Engineer: An arginine at the start of a helix stands out in this site on a putative bacterial endonuclease.

The target sequence: MKIISMESPASNPYFVYILECADGTLYVGSTNDLKKRLKAHNGELPGGARYTSGRRPVQVRYAEECTGRGAALTREHELKKLSRANKLDLLSVRK

The starting minibinder, 90 residues long: SSEIFDEEFFEAFEEAIKRAKTAEEFYDILVAILMTADDDALFEIVDAIVNETFGGWTIEEVTSDLDYMPDDEAREIARKILRELRRRLQ

Predicted structure:
Amino acid sequence: MKIISMESPASNPYFVYILECADGTLYVGSTNDLKKRLKAHNGELPGGARYTSGRRPVQVRYAEECTGRGAALTREHELKKLSRANKLDLLSVRK
Amino acid sequence: SSEIFDEEFFEAFEEAIKRAKTAEEFYDILVAILMTADDDALFEIVDAIVNETFGGWTIEEVTSDLDYMPDDEAREIARKILRELRRRLQ
């Protein structure tokens, strides 16, 4: 017998993310559906942002899962306060 | 009755919006409003306001964009959200 409740531990995750736009600028946002939001930013669905619509295509460079809307909003606020240099450090993976 | 959303709450944030000048400040104010209750019910009310006002957007979509907008536009968005919130909670 298959018990679906044991296979769906994920609830309603929220994400904070950083996009790189075509002009090299960075966009920080939050959402409960990153795939849908990325499509909207790129004009494949309604609900994109004015800032990103003029700078398409955009790519997700950083994403972080948060527990709930409040945590995501707080974290978004923190990331938006980072300088460009500090945002780029966050994106970097050194080998 | 919610004592958090009393006259002092709305007067304080109305004054904050009046004194602020930049889109970044309006973003900070909106975040502060949303975090006052830390309550899913508040998020749902504001989400409905945003959806009705901005044609199907969510609060996350409007909030994320706010600091990328011209200052006067960001002010009017923050002011409208607070005014509609006051109307619904009174």

Analyst: That is the target's R69, which meets binder helices 3 and 4, while binder helix 2 lies along target L73 and H77. All structures and binding changes here are computed, with no measurement to confirm them.

Engineer: What happens when the binder takes L34F/D67M/E73W?

Analyst: L34 rests on target L73, while D67 and E73 form salt bridges with target K80 and R50. The variant comes out level in the prediction, so the start remains the running best. Each new side chain lies against the same partner, and packing may make up for the lost bridges.

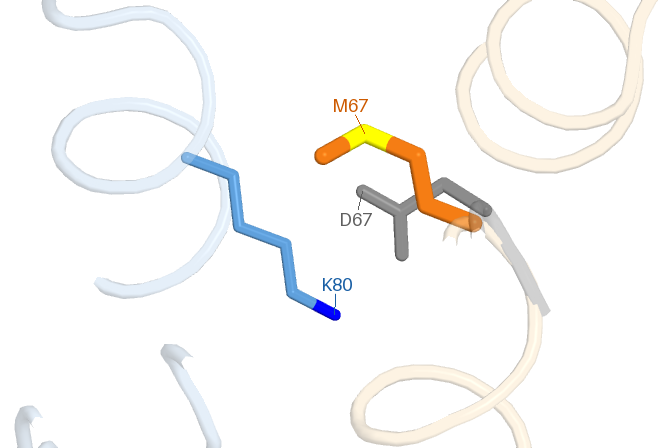
D67M beside target K80, with the old side chain gray, the new one orange and the target blue. The close-ups each come from a single predicted structure, whose polar contacts are dashed; the discussion ignores those that don't recur across predictions.

Engineer: And F43Y/E60D/S64T?

Analyst: F43 covers target R69, G70 and L73, E60 bridges to R69, and S64 hydrogen-bonds to target S30 and E76. This one comes out behind in the prediction. Y43 keeps only R69, the shorter D60 loses the bridge, and T64 loses the S30 bond. Any of these could be responsible.

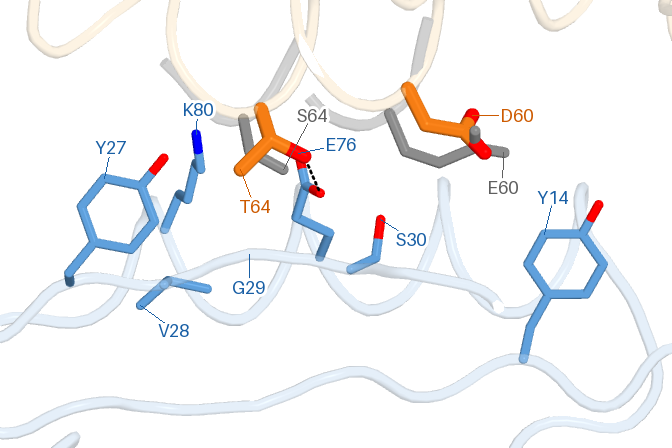
S64T and E60D with target Y14, G29, S30 and E76.

Engineer: What about E44N/E60L?

Analyst: E44 only grazes target R69, whereas E60 pairs with it and touches target S30. In the prediction the variant comes out ahead, becoming the running best. N44 hydrogen-bonds to R69, and L60 settles among target Y14, S30, R69 and L73. That largely nonpolar surface plausibly suits leucine, though either edit could supply the gain.

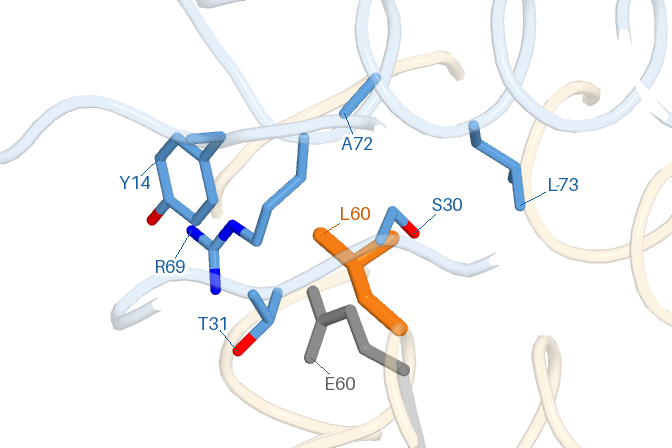
E60L among target Y14, S30, R69 and L73.

Engineer: On that background, how does D28N/E61Q/S64N do?

Analyst: D28 hydrogen-bonds to target H77, E61 leans on target R37, and S64 sits against target G29. The prediction has it coming out behind. Q61 and N64 add hydrogen bonds, but N28 nearly leaves H77 and binder L60 slips off target S30. The added bonds may not repay that disturbance.

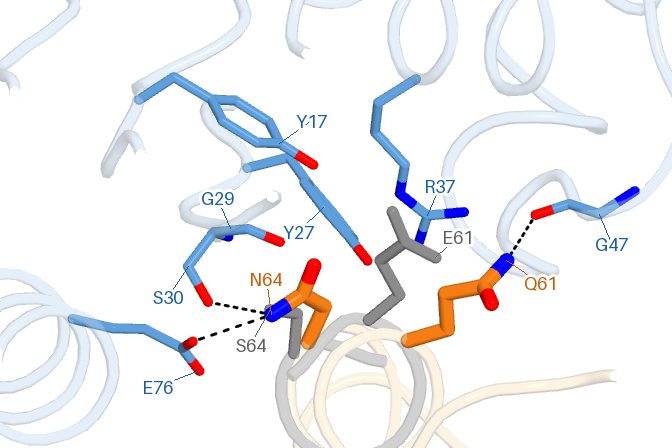
S64N and E61Q near target S30, R37, G47 and E76.

Engineer: Take N44D/D67E.

Analyst: N44 hydrogen-bonds to target R69, and D67 pairs with target K80. The result is about even in the prediction, and neither edit is kept. D44 makes a salt bridge and E67 preserves one, so these may be near-equivalent ways to hold the same partners.

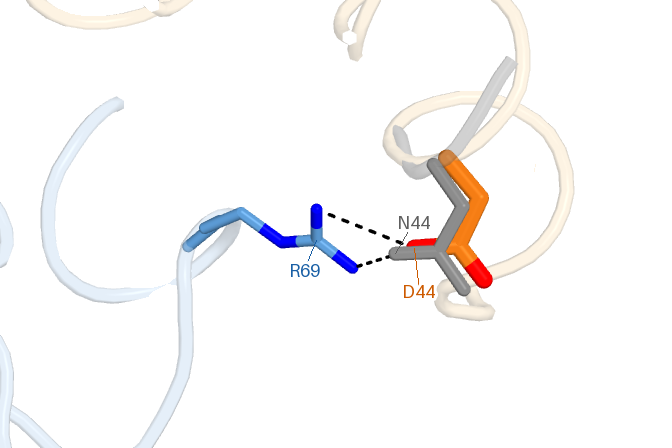
N44D beside target R69.

Engineer: What comes of F43Y/S64D/P70Y?

Analyst: F43 lies over target G70 and L73, S64 bonds to target E76, and P70 brushes target R50. The variant comes out far behind in the prediction. No reliable pose emerges, so contacts cannot explain it. Aspartate beside the acidic E76 could be repelled, but that is conjecture.

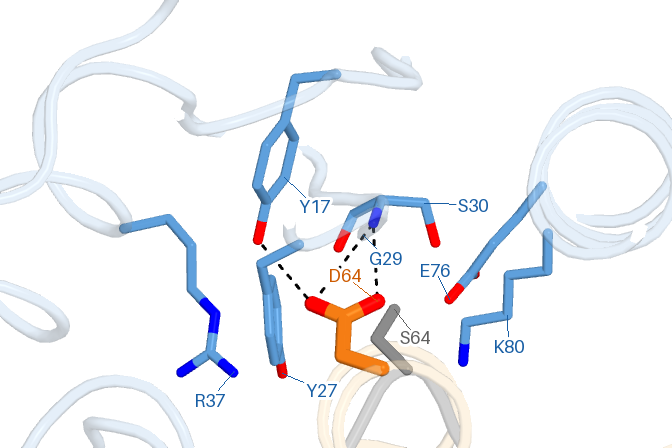
S64D with target G29, S30, E76 and K80.

Engineer: And M35L/D40E/N44D?

Analyst: M35 contacts target G70 and L73, while D40 and N44 both engage target R69. This combination comes out ahead in the prediction and is carried forward as the running best. L35 keeps the packing, D44 forms a salt bridge, and E40 adds hydrogen bonds involving backbone atoms to its bridge with R69. Since N44D brought no gain alongside D67E, the other edits or the combination probably matter.

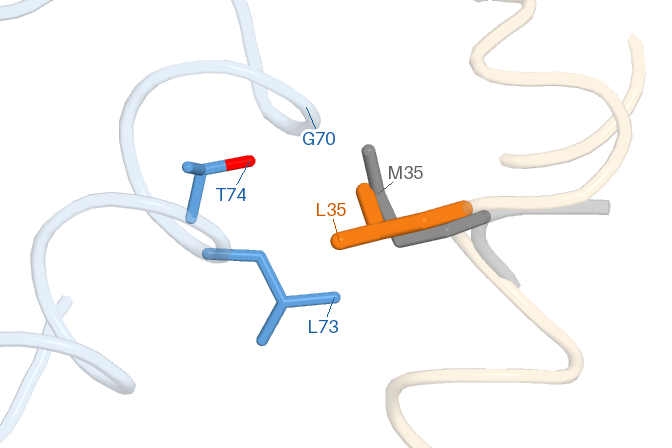
M35L against target G70, L73 and T74.

Engineer: From there, what does E61W/D65S do?

Analyst: E61 rests against target R37, and D65 against target A49. In the prediction, the pair comes out far behind. W61 still touches R37, but S65 has no lasting partner, and the binder shifts, losing bonds to the target backbone at S30, R69 and H77. Added bulk or the lost aspartate may unseat it.

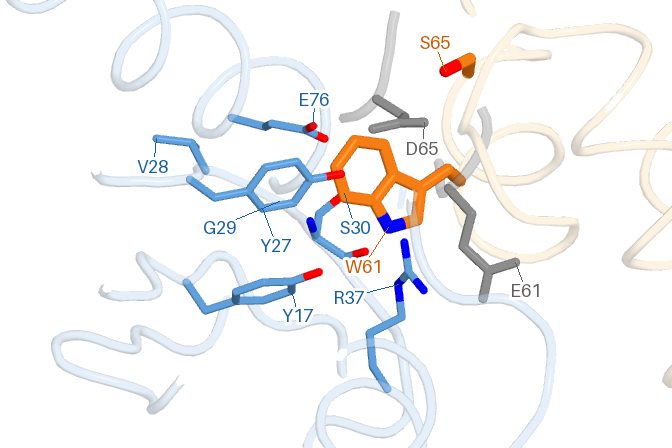
E61W and D65S near target Y27, S30 and R37.

Engineer: How about L35D/D47N?

Analyst: L35 covers target G70 and L73, and D47 bridges to target R69. It comes out far behind the running best in the prediction. D35 hardly reaches L73, and N47 lets go of R69. The edits put charge on a nonpolar patch and remove it beside an arginine, both probably costly.

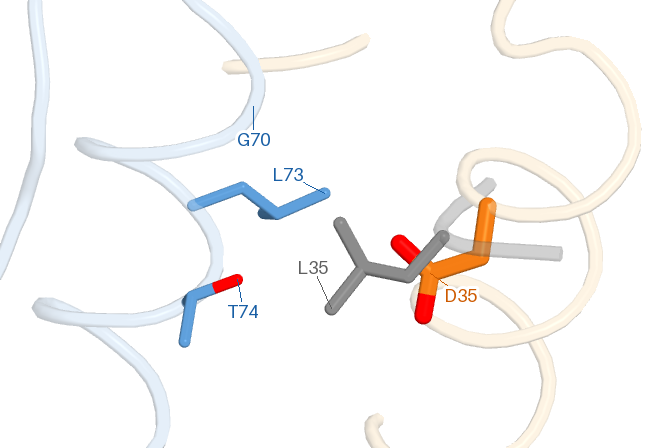
L35D beside target G70, L73 and T74.

Engineer: Suppose the edits are A37G/D67S.

Analyst: A37 sits in a loop with no regular target contact, and D67 pairs with target K80. The prediction puts the variant level, leaving the running best unchanged. G37 stays uninvolved, and S67 hydrogen-bonds to K80, apparently an adequate substitute for the bridge.

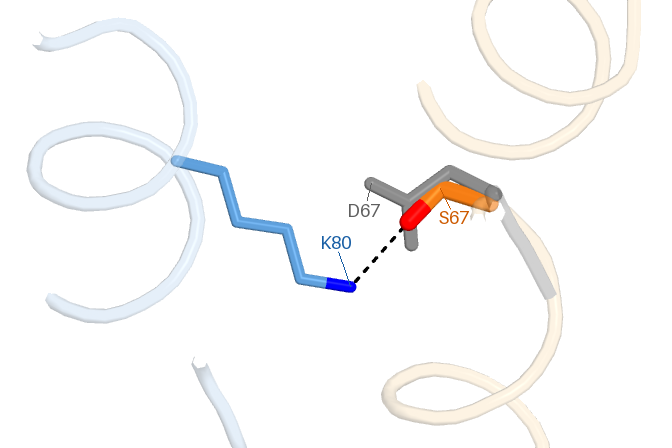
D67S next to target K80.

Engineer: What of Y27S/Y68Q?

Analyst: Binder Y27 bonds to target E76 and H77 and lies against target K80. Y68 contacts the target's Y27 and Y51 and bonds to its V28 backbone. The variant comes out far behind in the prediction. S27 loses contact, and Q68 retains only Y51. The smaller residues probably cannot replace rings that both pack and hydrogen-bond.

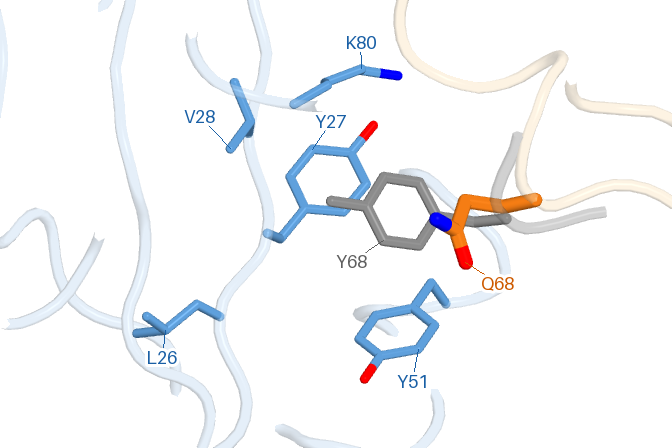
Y68Q with target Y27, V28 and Y51.

Engineer: And E40L/Y68R?

Analyst: E40 holds target R69, while Y68 meets those two target tyrosines. Here the design comes out behind in the prediction. L40 disengages, and R68 bonds to target Y51 and the L26 backbone but leaves target Y27 and V28. Its new bonds seem insufficient to cover the losses at both positions.

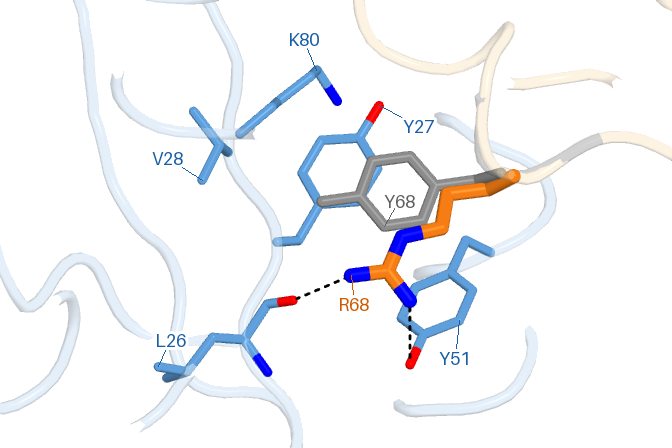
Y68R with target L26, Y27, V28 and Y51.

Engineer: Where does D44Q/S64M land?

Analyst: D44 pairs with target R69, and S64 bonds to target S30 and E76. It comes out far behind in the prediction. Q44 drops R69, and M64 touches more of the target but cannot make serine's hydroxyl bonds. Binder E40 also loses its hydrogen bonds to R69, suggesting that extra packing is a poor trade for these polar links.

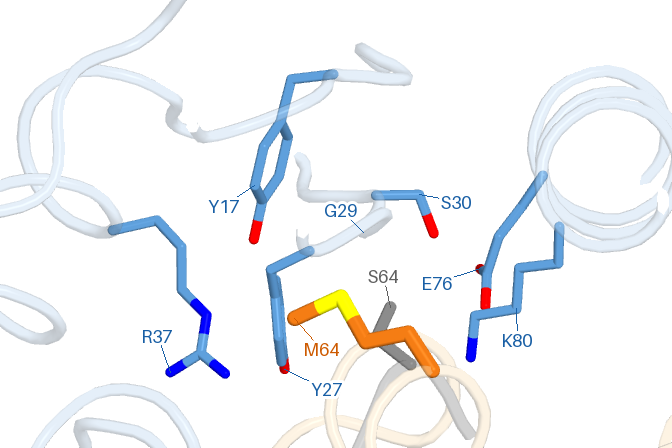
S64M among target Y17, Y27, G29, S30 and E76.

Engineer: Consider D47P/E61M.

Analyst: D47 bridges to target R69, and E61 touches target R37. The prediction has this variant coming out far behind. M61 keeps R37 and adds target G47, but P47 has no partner. Proline may also distort helix 3, which would fit binder F43 losing target G70.

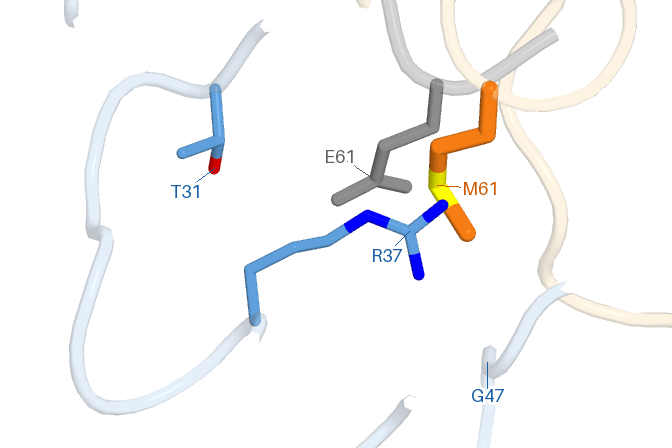
E61M near target T31, R37 and G47.

Engineer: What follows from E24K/L60F/Y68F?

Analyst: E24 pairs with target K81, L60 nestles between target Y14 and L73, and Y68 bonds to the target's V28 backbone. Together the edits come out far behind in the prediction. K24 loses its partner, F60 misses L73, and F68 packs without the hydroxyl bond. Binder D28 also loses its bridge to K81. Charge reversal may contribute, but its share cannot be separated.

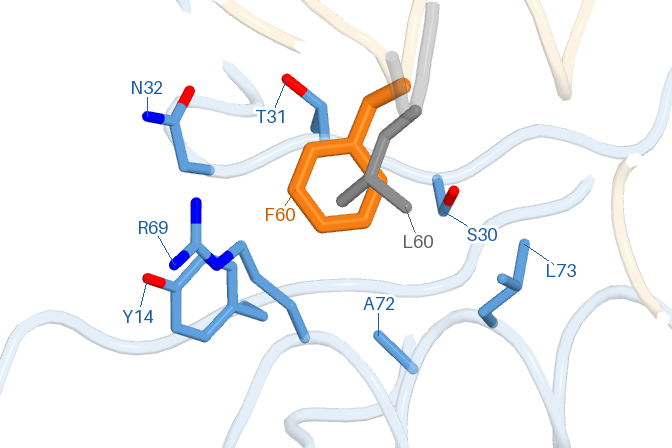
L60F among target Y14, S30, T31, R69 and L73.

Engineer: And F5L/I29V/D67S?

Analyst: Only D67 has a persistent partner, target K80. This comes out roughly tied in the prediction, so the running best stands. L5 and V29 remain outside the interface, and S67 again hydrogen-bonds to K80, suggesting that charge is optional at binder position 67.

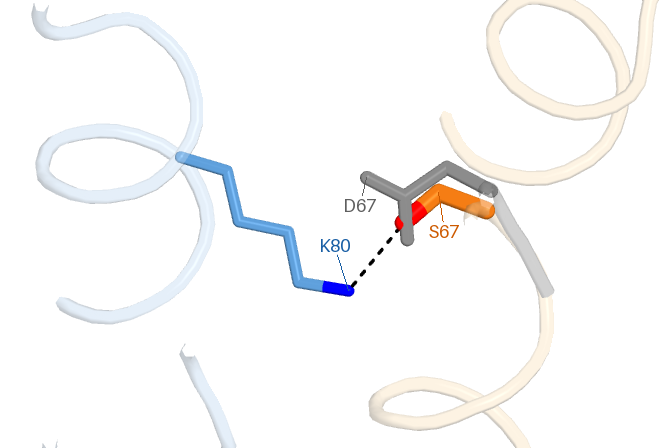
D67S facing target K80.

Engineer: How does F43D/L60D/Y68W fare?

Analyst: F43 and L60 both press against target R69 and L73, and Y68 against target Y27 and Y51. In the prediction it comes out far behind. The binder cannot be placed with confidence, so there are no contacts to interpret. Burying two carboxylates would probably be expensive, and tryptophan may fit poorly too.

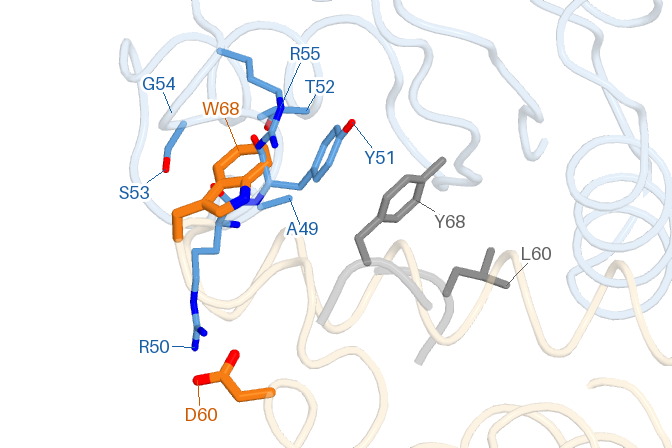
L60D and Y68W, laid onto the earlier design's pose, with target A49, R50 and Y51.

Engineer: What about D44H/D67G/Y68H?

Analyst: The aspartates bridge to target R69 and K80, and Y68 bonds to target V28. This set comes out far behind in the prediction. H44 scarcely meets R69, G67 loses contact, and H68 keeps the ring packing without the bond. Position 67 tolerates other residues, which points toward the histidines, although glycine could loosen helix 4.

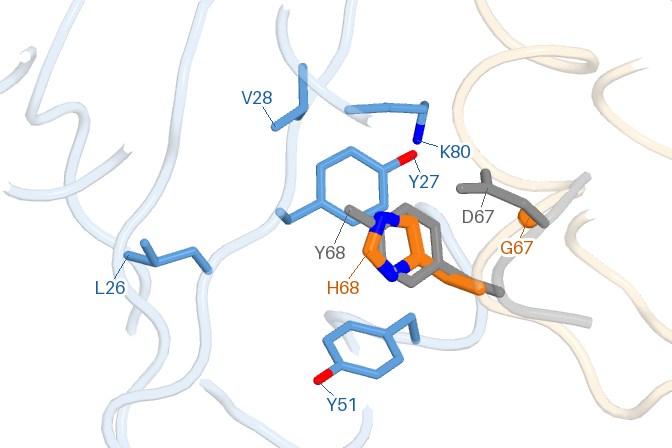
Y68H and D67G with target Y27, V28, Y51 and K80.

Engineer: And Y27D/E61V?

Analyst: Binder Y27 spans target E76, H77 and K80, while E61 leans on target R37. The variant comes out far behind in the prediction. V61 still touches R37, and D27 exchanges all the tyrosine's contacts for a bridge to K80. Losing the tyrosine looks the likelier cause, though it is not isolated.

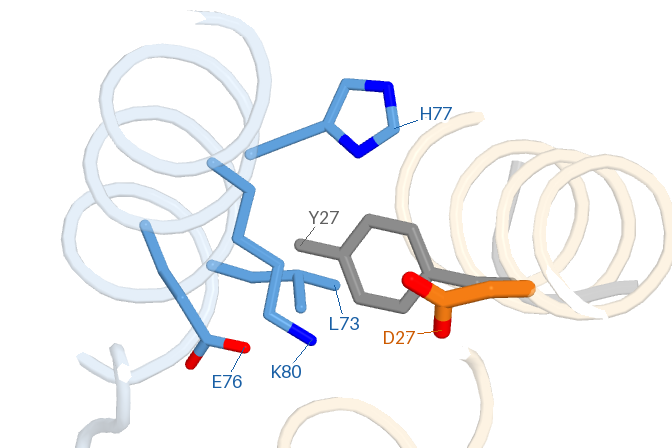
Y27D beside target L73, E76, H77 and K80.

Engineer: Which design is best overall?

Analyst: The one carrying M35L/D40E/E44D/E60L relative to the start. It comes out far ahead of the start in the prediction, with a confidently modelled interface.

Its sequence: SSEIFDEEFFEAFEEAIKRAKTAEEFYDILVAILLTADDEALFDIVDAIVNETFGGWTILEVTSDLDYMPDDEAREIARKILRELRRRLQ

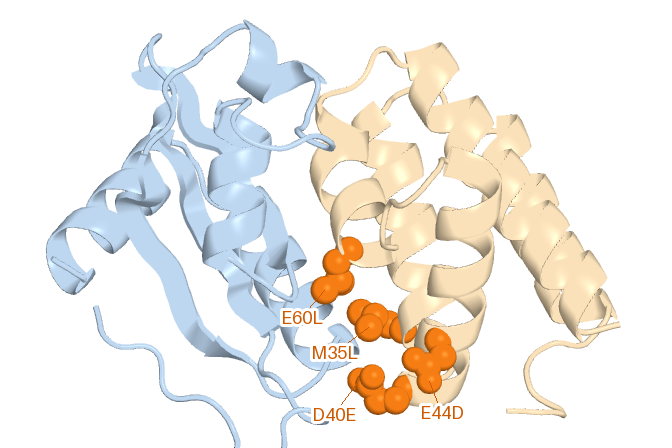
The final complex, with the target pale blue, the binder pale orange and side chains that differ from the start as orange spheres.

Engineer: So what does this target want from a binder?

Analyst: The edits come in groups, so individual roles are inferred. The predictions favor acidic binder residues at 40, 44 and 47 around target R69, beside nonpolar L35, F43 and L60 around target L73. They favor tyrosines at binder positions 27 and 68, combining packing with hydrogen bonds, and a small serine at 64 linking target S30 and E76. Binder E24 and D28 complement target K81, while position 67 accepts several side chains.

The predictions lean against acids in the nonpolar patch, removing the acids around R69, replacing either tyrosine, enlarging S64 or putting proline in helix 3. Every variant that alters binder E61 also trails, though always with other edits present.